# Side-chain swaps in a minibinder against rat receptor-type tyrosine-protein phosphatase C

The target is a fibronectin type-III domain of rat receptor-type tyrosine-protein phosphatase C.

Target sequence: PEMLPHVQCKNSTNSTTLVSWAEPASKHHGYILCYKKTPSEKCENLANDVNSFEVKNLRPYTEYTVSLFAYVIGRVQRNGPAKDCNFRTKAA

Starting binder: MSEEDKKVVKKIASLGDMATPPFEQGNFLFRFVRIKGKWYLFRIERDKDTGKYSVKAFPASEEDVQ

Predicted complex (target, then binder):
Amino acid sequence: PEMLPHVQCKNSTNSTTLVSWAEPASKHHGYILCYKKTPSEKCENLANDVNSFEVKNLRPYTEYTVSLFAYVIGRVQRNGPAKDCNFRTKAA
Amino acid sequence: MSEEDKKVVKKIASLGDMATPPFEQGNFLFRFVRIKGKWYLFRIERDKDTGKYSVKAFPASEEDVQ
């Protein structure tokens, strides 16, 4: 699948952020959203019919990078290129 | 897979005359099933909050199936 358009990390609180994106034009069967602060990374598998996801349980005043890509299932899973957005949670 | 998951996966496969093994991706189970000469990719998800299964079918082609 193609790179996702218009990926944004917005409306961050001290423990959450809202990730949003536009629906890609190409066929896709779902999304993988990963968020990380060094050294840990956590990933979520999202249904193909959603265009936003709230990341919760984040540390306050901490920088994170979100990476998001769509995928297609065939003989193997084929992943599109990841699109990143960065944010920092607010102080508690 | 739970026994309940196995029952749902088996029920989906019985809709057609050919099916691939289920493929797990996170909380989703995917399976190709051929129904009346056409291939479909079924996505099966159990909502852990409600225990309810949701099933969605995507059109597929012979080339998508191994």
């Amino acid at each position: 699948p193609e790179m996702l358009p218009h990926v944004q990390c917005k409306n961050s609180t001290n423990s959450t952020t809202l990730v949003s994106w536009a629906e890609p034009a190409s066929k896709h069967h779902g999304y993988i959203l990963c968020y990380k602060k060094t050294p840990s990374e956590k990933c979520e598998n999202l249904a193909n019919d959603v265009n936003s996801f709230e990341v919760k349980n984040l540390r306050p005043y901490t920088e994170y990078t979100v990476s998001l890509f769509a995928y297609v299932i065939g003989r193997v899973q084929r992943n599109g290129p990841a699109k990143d957005c960065n944010f920092r949670t607010k102080a508690a | 897979m739970s026994e309940e998951d196995k029952k749902v996966v088996k029920k989906i496969a019985s809709l057609g005359d050919m099916a691939t093994p289920p493929f797990e991706q996170g909380n989703f189970l995917f399976r190709f099933v051929r129904i009346k000469g056409k291939w479909y990719l079924f996505r099966i998800e159990r909502d852990k909050d409600t225990g309810k299964y949701s099933v969605k079918a995507f059109p597929a082609s012979e080339e998508d199936v191994q």

Every structure and binding effect here is computed, so each is presumably a sensible guess, but none is a measurement.

## Phe30Met

The binder's Phe30 rests against target His29, Tyr71 and Ile73. What happens to affinity with methionine there?

Predicted affinity falls sharply, and the binder can no longer be placed reliably. A flexible chain probably cannot replace a flat ring among these side chains. The starting design remains the parent, the best so far, on which each round builds.

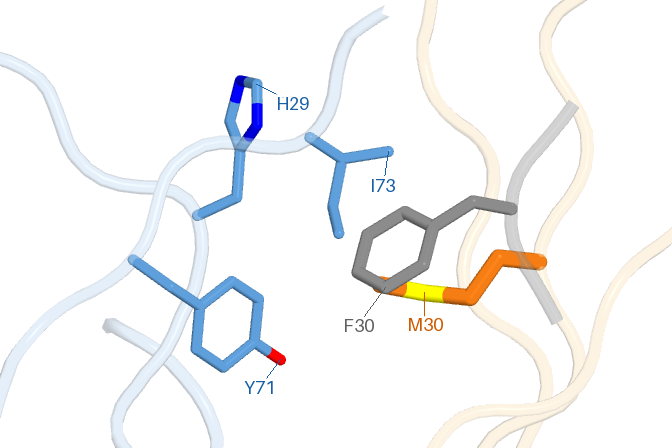
Phe30Met, with the old side chain gray, the new one orange, and target His29, Tyr71 and Ile73 blue. In every panel, a dashed line is a polar contact in that particular model; the discussion ignores those that don't recur across predictions.

## Phe58Trp

Binder Phe58 lies against target His29 and Asn48. Would a tryptophan variant outcompete the parent?

Plausibly not; the predictions look evenly matched, and the parent stays. Tryptophan keeps both contacts, while binder Gln25 gains a hydrogen bond to target Gln77. The site seems to accept a larger ring without rewarding it.

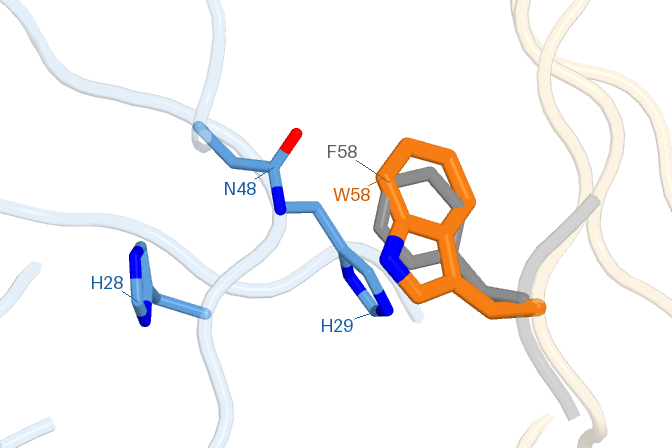
Phe58Trp beside target His28, His29 and Asn48.

## Phe58Leu

Would replacing that same ring with leucine help or hurt?

It is predicted to hurt, leaving the binding arrangement uncertain. Target His29 and Asn48 may need a broader face than leucine offers.

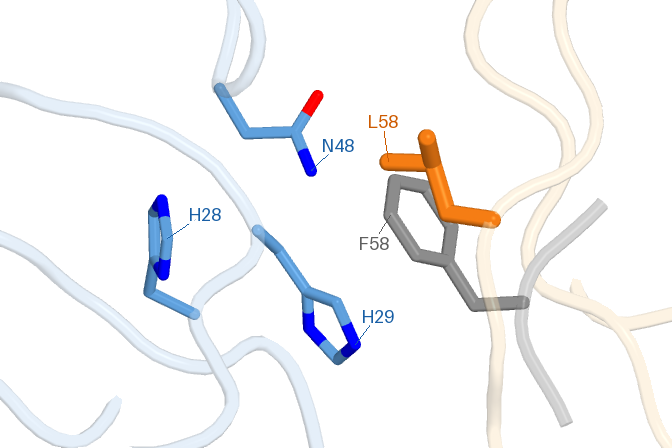
Phe58Leu beside target His28, His29 and Asn48.

## Asn27Met

Asn27, in a binder loop, only grazes target Asn45. Does methionine make a stronger binder or a weaker one?

A weaker one, by prediction, with no dependable placement. So slight a contact hardly explains this; perhaps asparagine supports the loop's shape.

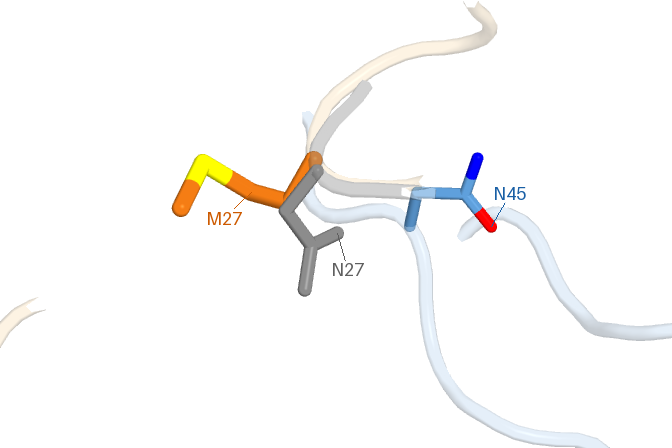
Asn27Met near target Asn45.

## Gln25His

Binder Gln25 touches target Tyr71 and Gln77, and its backbone hydrogen-bonds to target Asn45. Should we expect histidine to keep, gain or lose binding?

We should expect a loss, and the modelled complex becomes uncertain. A rigid ring may lack glutamine's flexible reach.

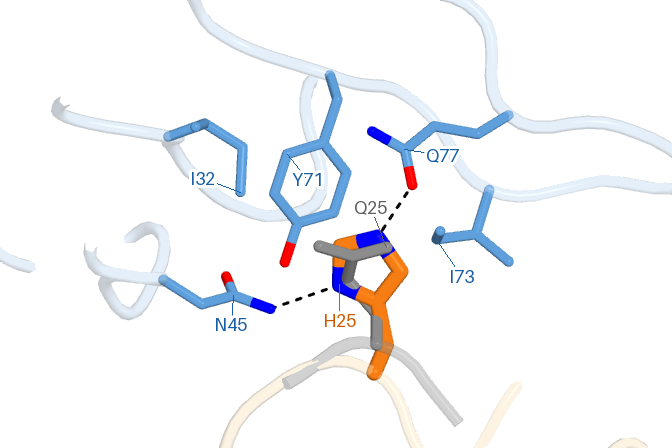
Gln25His among target Ile32, Asn45, Tyr71, Ile73 and Gln77.

## Phe23Leu/Phe30Leu/Arg43Leu/Asp64Glu

Binder Phe23 and Phe30 both touch target Ile73, and Arg43 hydrogen-bonds to target Asn48. Binder Asp64 forms a salt bridge with target Lys27 and a backbone bond with target Arg75. Does this variant bind more tightly?

No; predicted binding is far weaker, with no trustworthy arrangement. Losing the ring at 30 is a plausible contributor, but the four swaps cannot be separated.

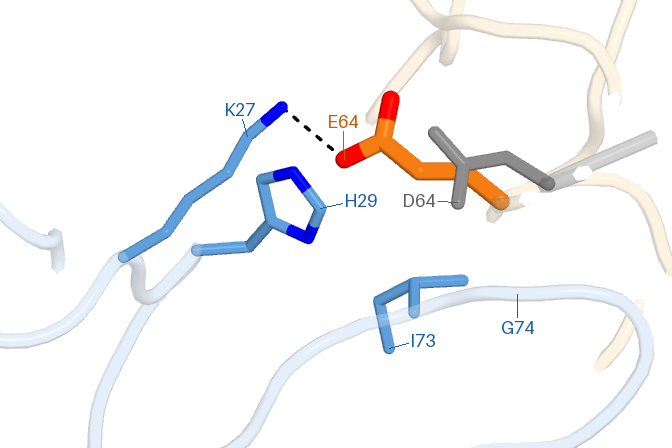
Asp64Glu with target Lys27, His29, Ile73 and Gly74.

## Phe58His

Back at binder Phe58, against target His29 and Asn48, how does affinity respond to histidine?

Predicted affinity drops steeply, and the binder's position is unresolved. Since tryptophan is tolerated and leucine is not, the site probably wants a ring that is both broad and hydrophobic.

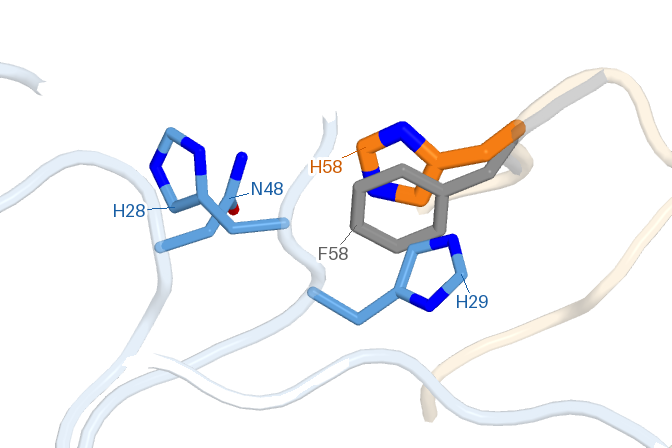
Phe58His, overlaid on the parent's pose, with target His28, His29 and Asn48.

## Phe23Gln

Binder Phe23 leans on target Ile73. Would glutamine here outcompete the parent?

Yes, by a wide predicted margin. Gln23 hydrogen-bonds to the backbone of target Gly74, while binder Gln25 and Asn27 gain bonds to target Gln77 and Asn45, respectively. The target's loop backbone apparently suits an amide better than a nonpolar ring. This variant becomes the parent.

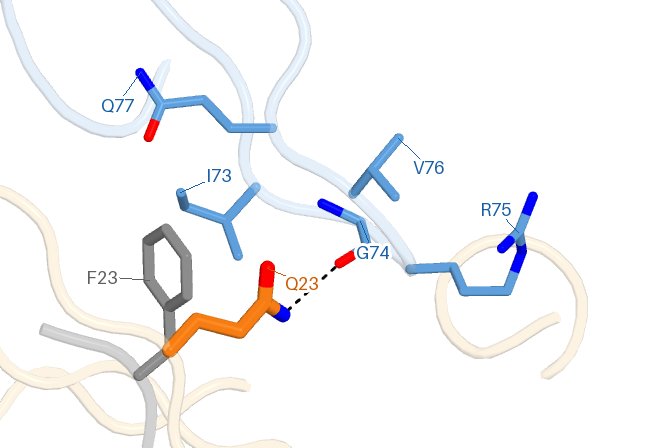
Phe23Gln beside the target stretch from Ile73 to Gln77.

## Gln23Phe/Glu24Ala/Arg31Leu/Asp49Lys

Binder Gln23 bonds to target Gly74, whereas binder Glu24, Arg31 and Asp49 make no lasting target contact. Do these swaps help or hurt?

They hurt badly in the prediction, which gives no reliable complex. Undoing the previous gain probably matters, though the other swaps may contribute.

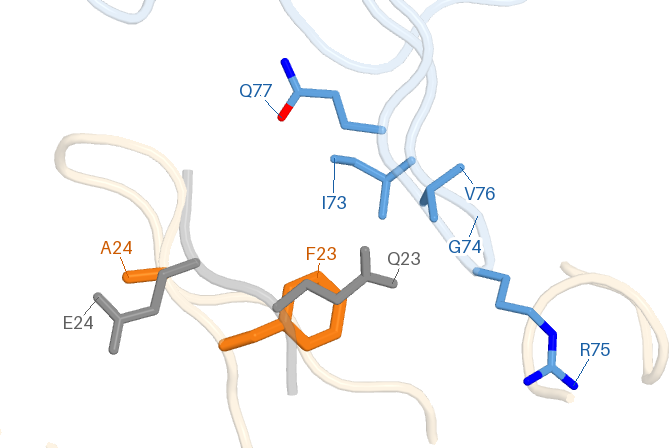
Gln23Phe/Glu24Ala with target Ile73 through Gln77.

## Phe30Tyr

Tyrosine adds a hydroxyl to the binder ring that meets target His29, Tyr71 and Ile73. Is the result stronger or weaker?

It is predicted to be weaker. Yet Tyr30 keeps those contacts and adds hydrogen bonds to target Tyr71 and the His29 backbone. The contacts do not explain the loss, although stripping water from a hydroxyl can cost more than new bonds repay.

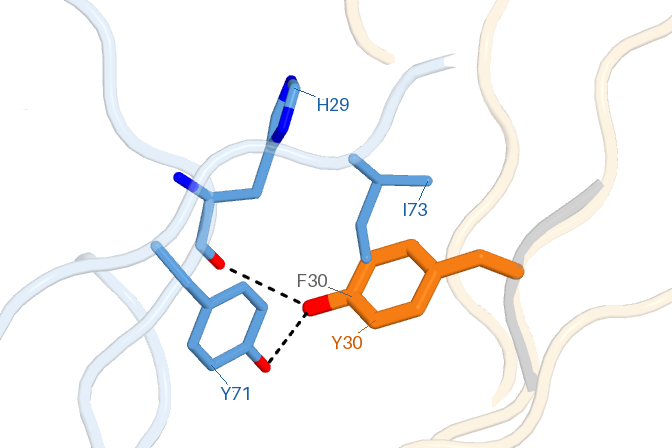
Phe30Tyr among target His29, Tyr71 and Ile73.

## Phe28Tyr/Leu41His/Asp64Trp/Gln66Trp

Binder Phe28 covers target Asn45, Leu46 and Ala47, and Leu41 meets target His29 and Ile73. Binder Asp64 pairs with target Lys27 and, like Gln66, bonds through its backbone to target Arg75. Is binding kept, gained or lost?

A large loss is expected, with no credible placement. Removing a salt bridge and making a nonpolar contact polar could both contribute.

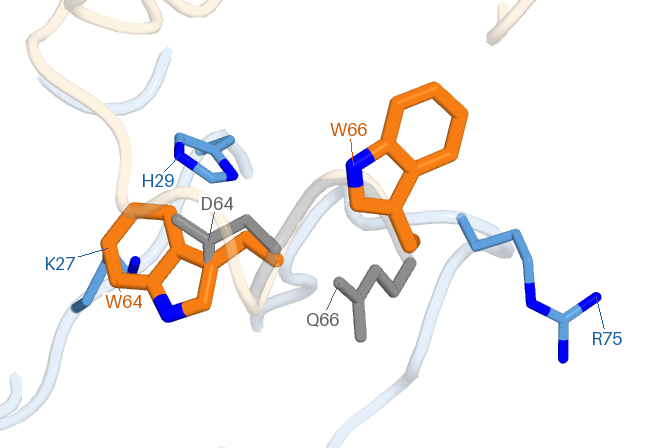
Asp64Trp/Gln66Trp, overlaid on the parent's pose, with target Lys27, His29 and Arg75.

## Glu24Ala

Binder Glu24 has no consistent partner on the target. Does alanine tighten binding?

No; modelled binding is weaker. Alanine has no such partner either, so contacts offer no explanation. The effect may lie within the binder's own strand.

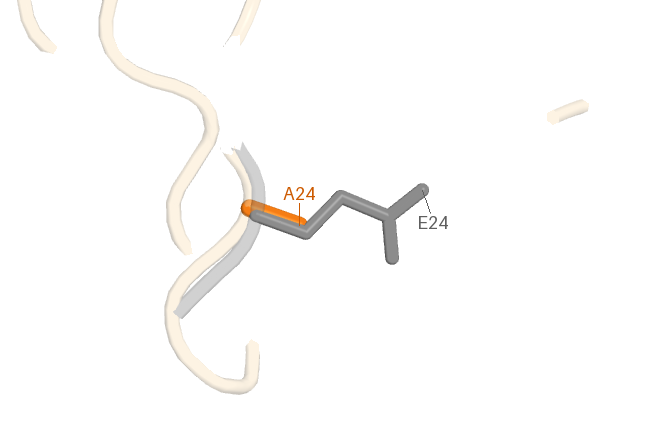
Glu24Ala, with no target residue near enough to draw.

## Pro22Val/Phe30Tyr/Tyr40Thr/Glu45Ala

Of these binder residues, only Phe30 steadily touches the target, at His29, Tyr71 and Ile73. Which way does affinity move this round?

Predicted affinity rises, and all four swaps enter the new parent. Tyr30 again bonds to target Tyr71 and the His29 backbone, while the others stay out of the interface. Because tyrosine alone loses ground, the gain seems to need at least one companion. Valine and threonine favor strands and might steady the sheet, but neither is tested alone.

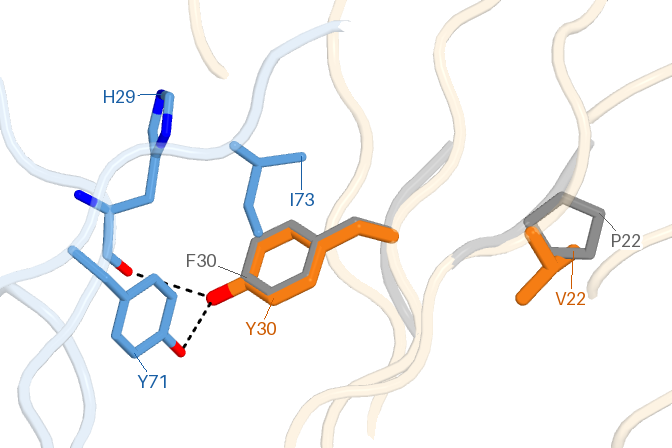
Pro22Val/Phe30Tyr with target His29, Tyr71 and Ile73.

## Phe28Thr

Binder Phe28 now lies over target Asn45 and Ala47. Would a threonine variant beat the parent?

No, it is predicted to lose. Thr28 hydrogen-bonds to target Asn45, but the Ala47 contact disappears, as does binder Asn27's bond to Asn45. A small polar group probably cannot replace the ring's coverage.

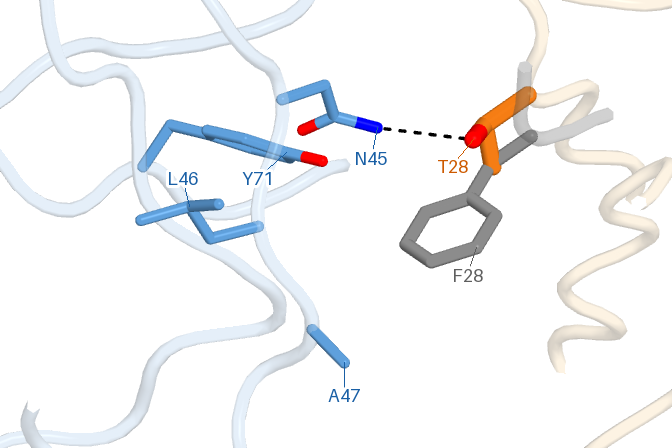
Phe28Thr with target Asn45, Leu46, Ala47 and Tyr71.

## Gln25Leu

Binder Gln25 now nestles among target Ile32, Tyr71 and Gln77, hydrogen-bonding to the last. Does leucine help or hurt?

It hurts predicted binding. Leucine retains the backbone bond to target Asn45 but loses the Gln77 bond and the Ile32 contact, and binder Asn27 loses its bond too. As with histidine, glutamine's reach and amide tip seem hard to replace.

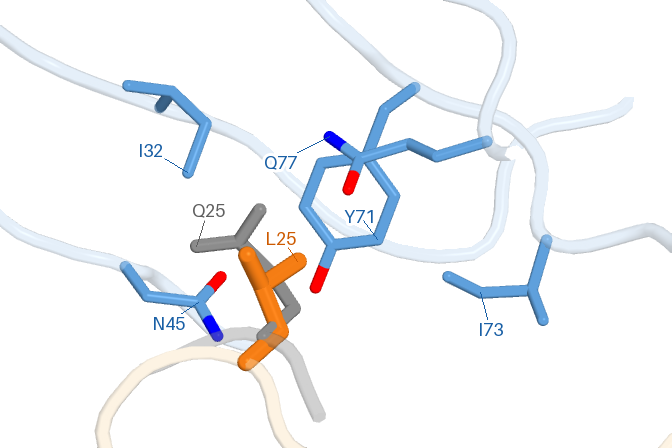
Gln25Leu among target Ile32, Asn45, Tyr71, Ile73 and Gln77.

## Phe28Trp/Tyr30Trp/Phe32Arg/Arg43Lys

Binder Phe28 covers target Asn45 and Ala47, and Tyr30 bonds to target His29 and Tyr71. Binder Phe32 meets target Ile73 and Gly74, and Arg43 bonds to target Asn48. Is this variant stronger or weaker?

Much weaker, as computed. On the binder, Trp28 bonds to the backbone of target Asn45, and Arg32 to that of target Ile73 and Gly74. Trp30 retains only target Ile73, Lys43 takes over Tyr30's bonds, and Gln25 and Asn27 lose theirs to target Asn45. The new bonds apparently cannot offset the rearranged fit.

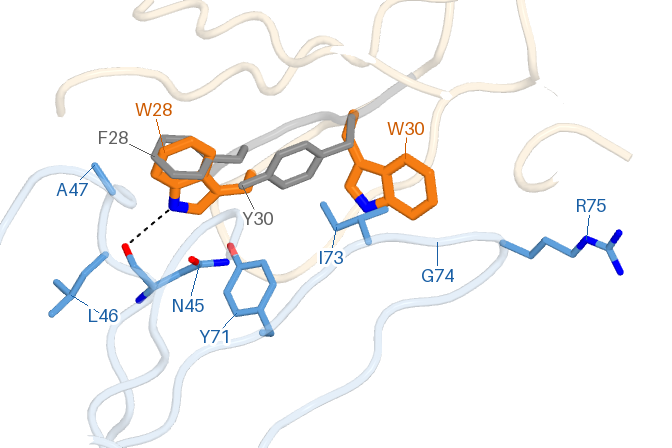
Phe28Trp/Tyr30Trp with target residues including Asn45, Ala47, Tyr71 and Ile73.

## Phe28Thr/Phe58Tyr/Pro59Asp/Asp64Thr

Binder Phe28 meets target Asn45 and Ala47, and Phe58 meets target His29 and Asn48. Binder Pro59 brushes target Lys27, the salt-bridge partner of binder Asp64. Should binding hold, grow or fade?

It is expected to fade greatly. Binder Tyr58 keeps the ring's contacts, and binder Lys48 and Lys56 gain salt bridges to target Glu44 and Asp49. However, the Lys27 bridge vanishes, along with the hydrogen bonds from binder Asn27 and Arg43. Phe28Thr, unfavorable alone, probably shares the blame.

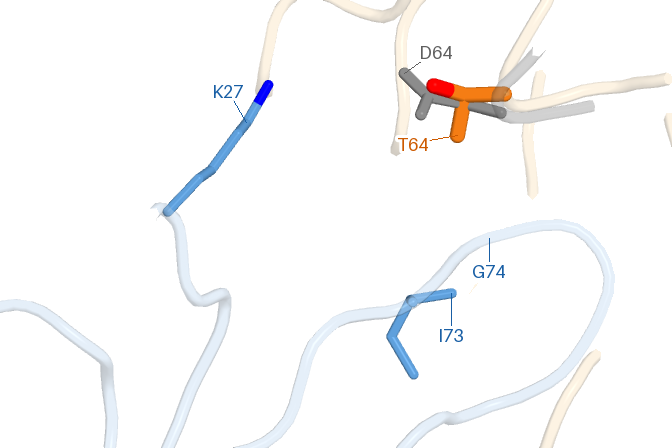
Asp64Thr with target Lys27, Ile73 and Gly74.

## Gln23Tyr/Gln25Thr/Leu41Ser/Phe58Tyr

Binder Gln23 and Gln25 bond to target Gly74 and Gln77, while binder Leu41 and Phe58 both touch target His29. Does replacing all four tighten binding?

No; computed binding is far weaker, and no clear arrangement emerges. Losing both amides and leucine's nonpolar bulk may be responsible, though no swap is isolated.

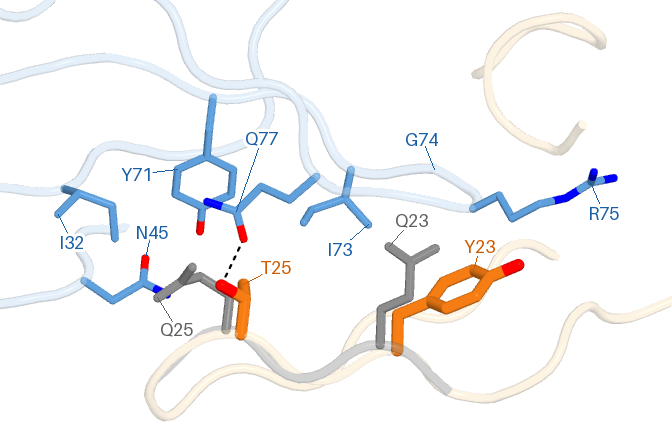
Gln23Tyr/Gln25Thr with target residues including Asn45, Tyr71, Gly74 and Gln77.

## What the target wants

The best design overall carries Pro22Val/Phe23Gln/Phe30Tyr/Tyr40Thr/Glu45Ala. Its interface is confidently modelled, and it is predicted to bind far better than the start.

Final binder: MSEEDKKVVKKIASLGDMATPVQEQGNFLYRFVRIKGKWTLFRIARDKDTGKYSVKAFPASEEDVQ

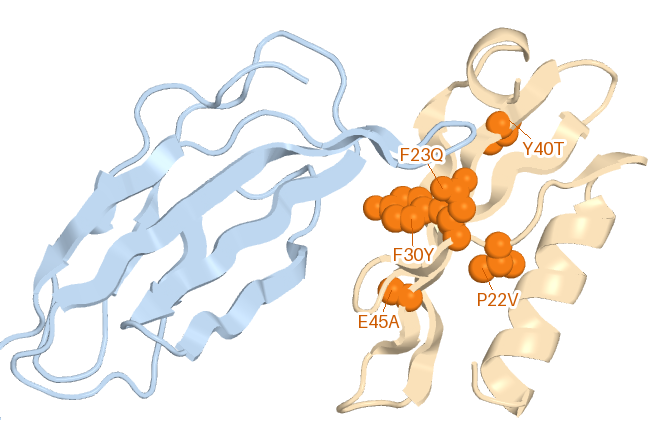
The final complex, with the target pale blue, the binder pale orange and the changed side chains as orange spheres.

The predictions favor a largely nonpolar patch over target His29, Tyr71 and Ile73, supplied by binder positions 30, 32, 41 and 58. Position 30 suits phenylalanine, or tyrosine alongside its companion swaps, and 58 suits phenylalanine or tryptophan. Phe32 and Leu41 are never changed alone, so their needs are less certain. Binder Phe28 adds a useful ring over target Asn45 and Ala47.

Around that patch, the predictions favor amides: binder Gln23, Gln25 and Asn27 for target Gly74, Gln77 and Asn45. Binder Arg43 and Lys56 bond to target Asn48, Asp64 pairs with target Lys27, and the backbones of Asp64 and Gln66 hold target Arg75, though none is tested singly.

The predictions discourage shrinking the rings at 28, 30 and 58, replacing those amides, or assuming that a noncontacting residue such as binder Glu24 is free to change. Extra hydrogen bonds or salt bridges alone do not ensure better predicted binding.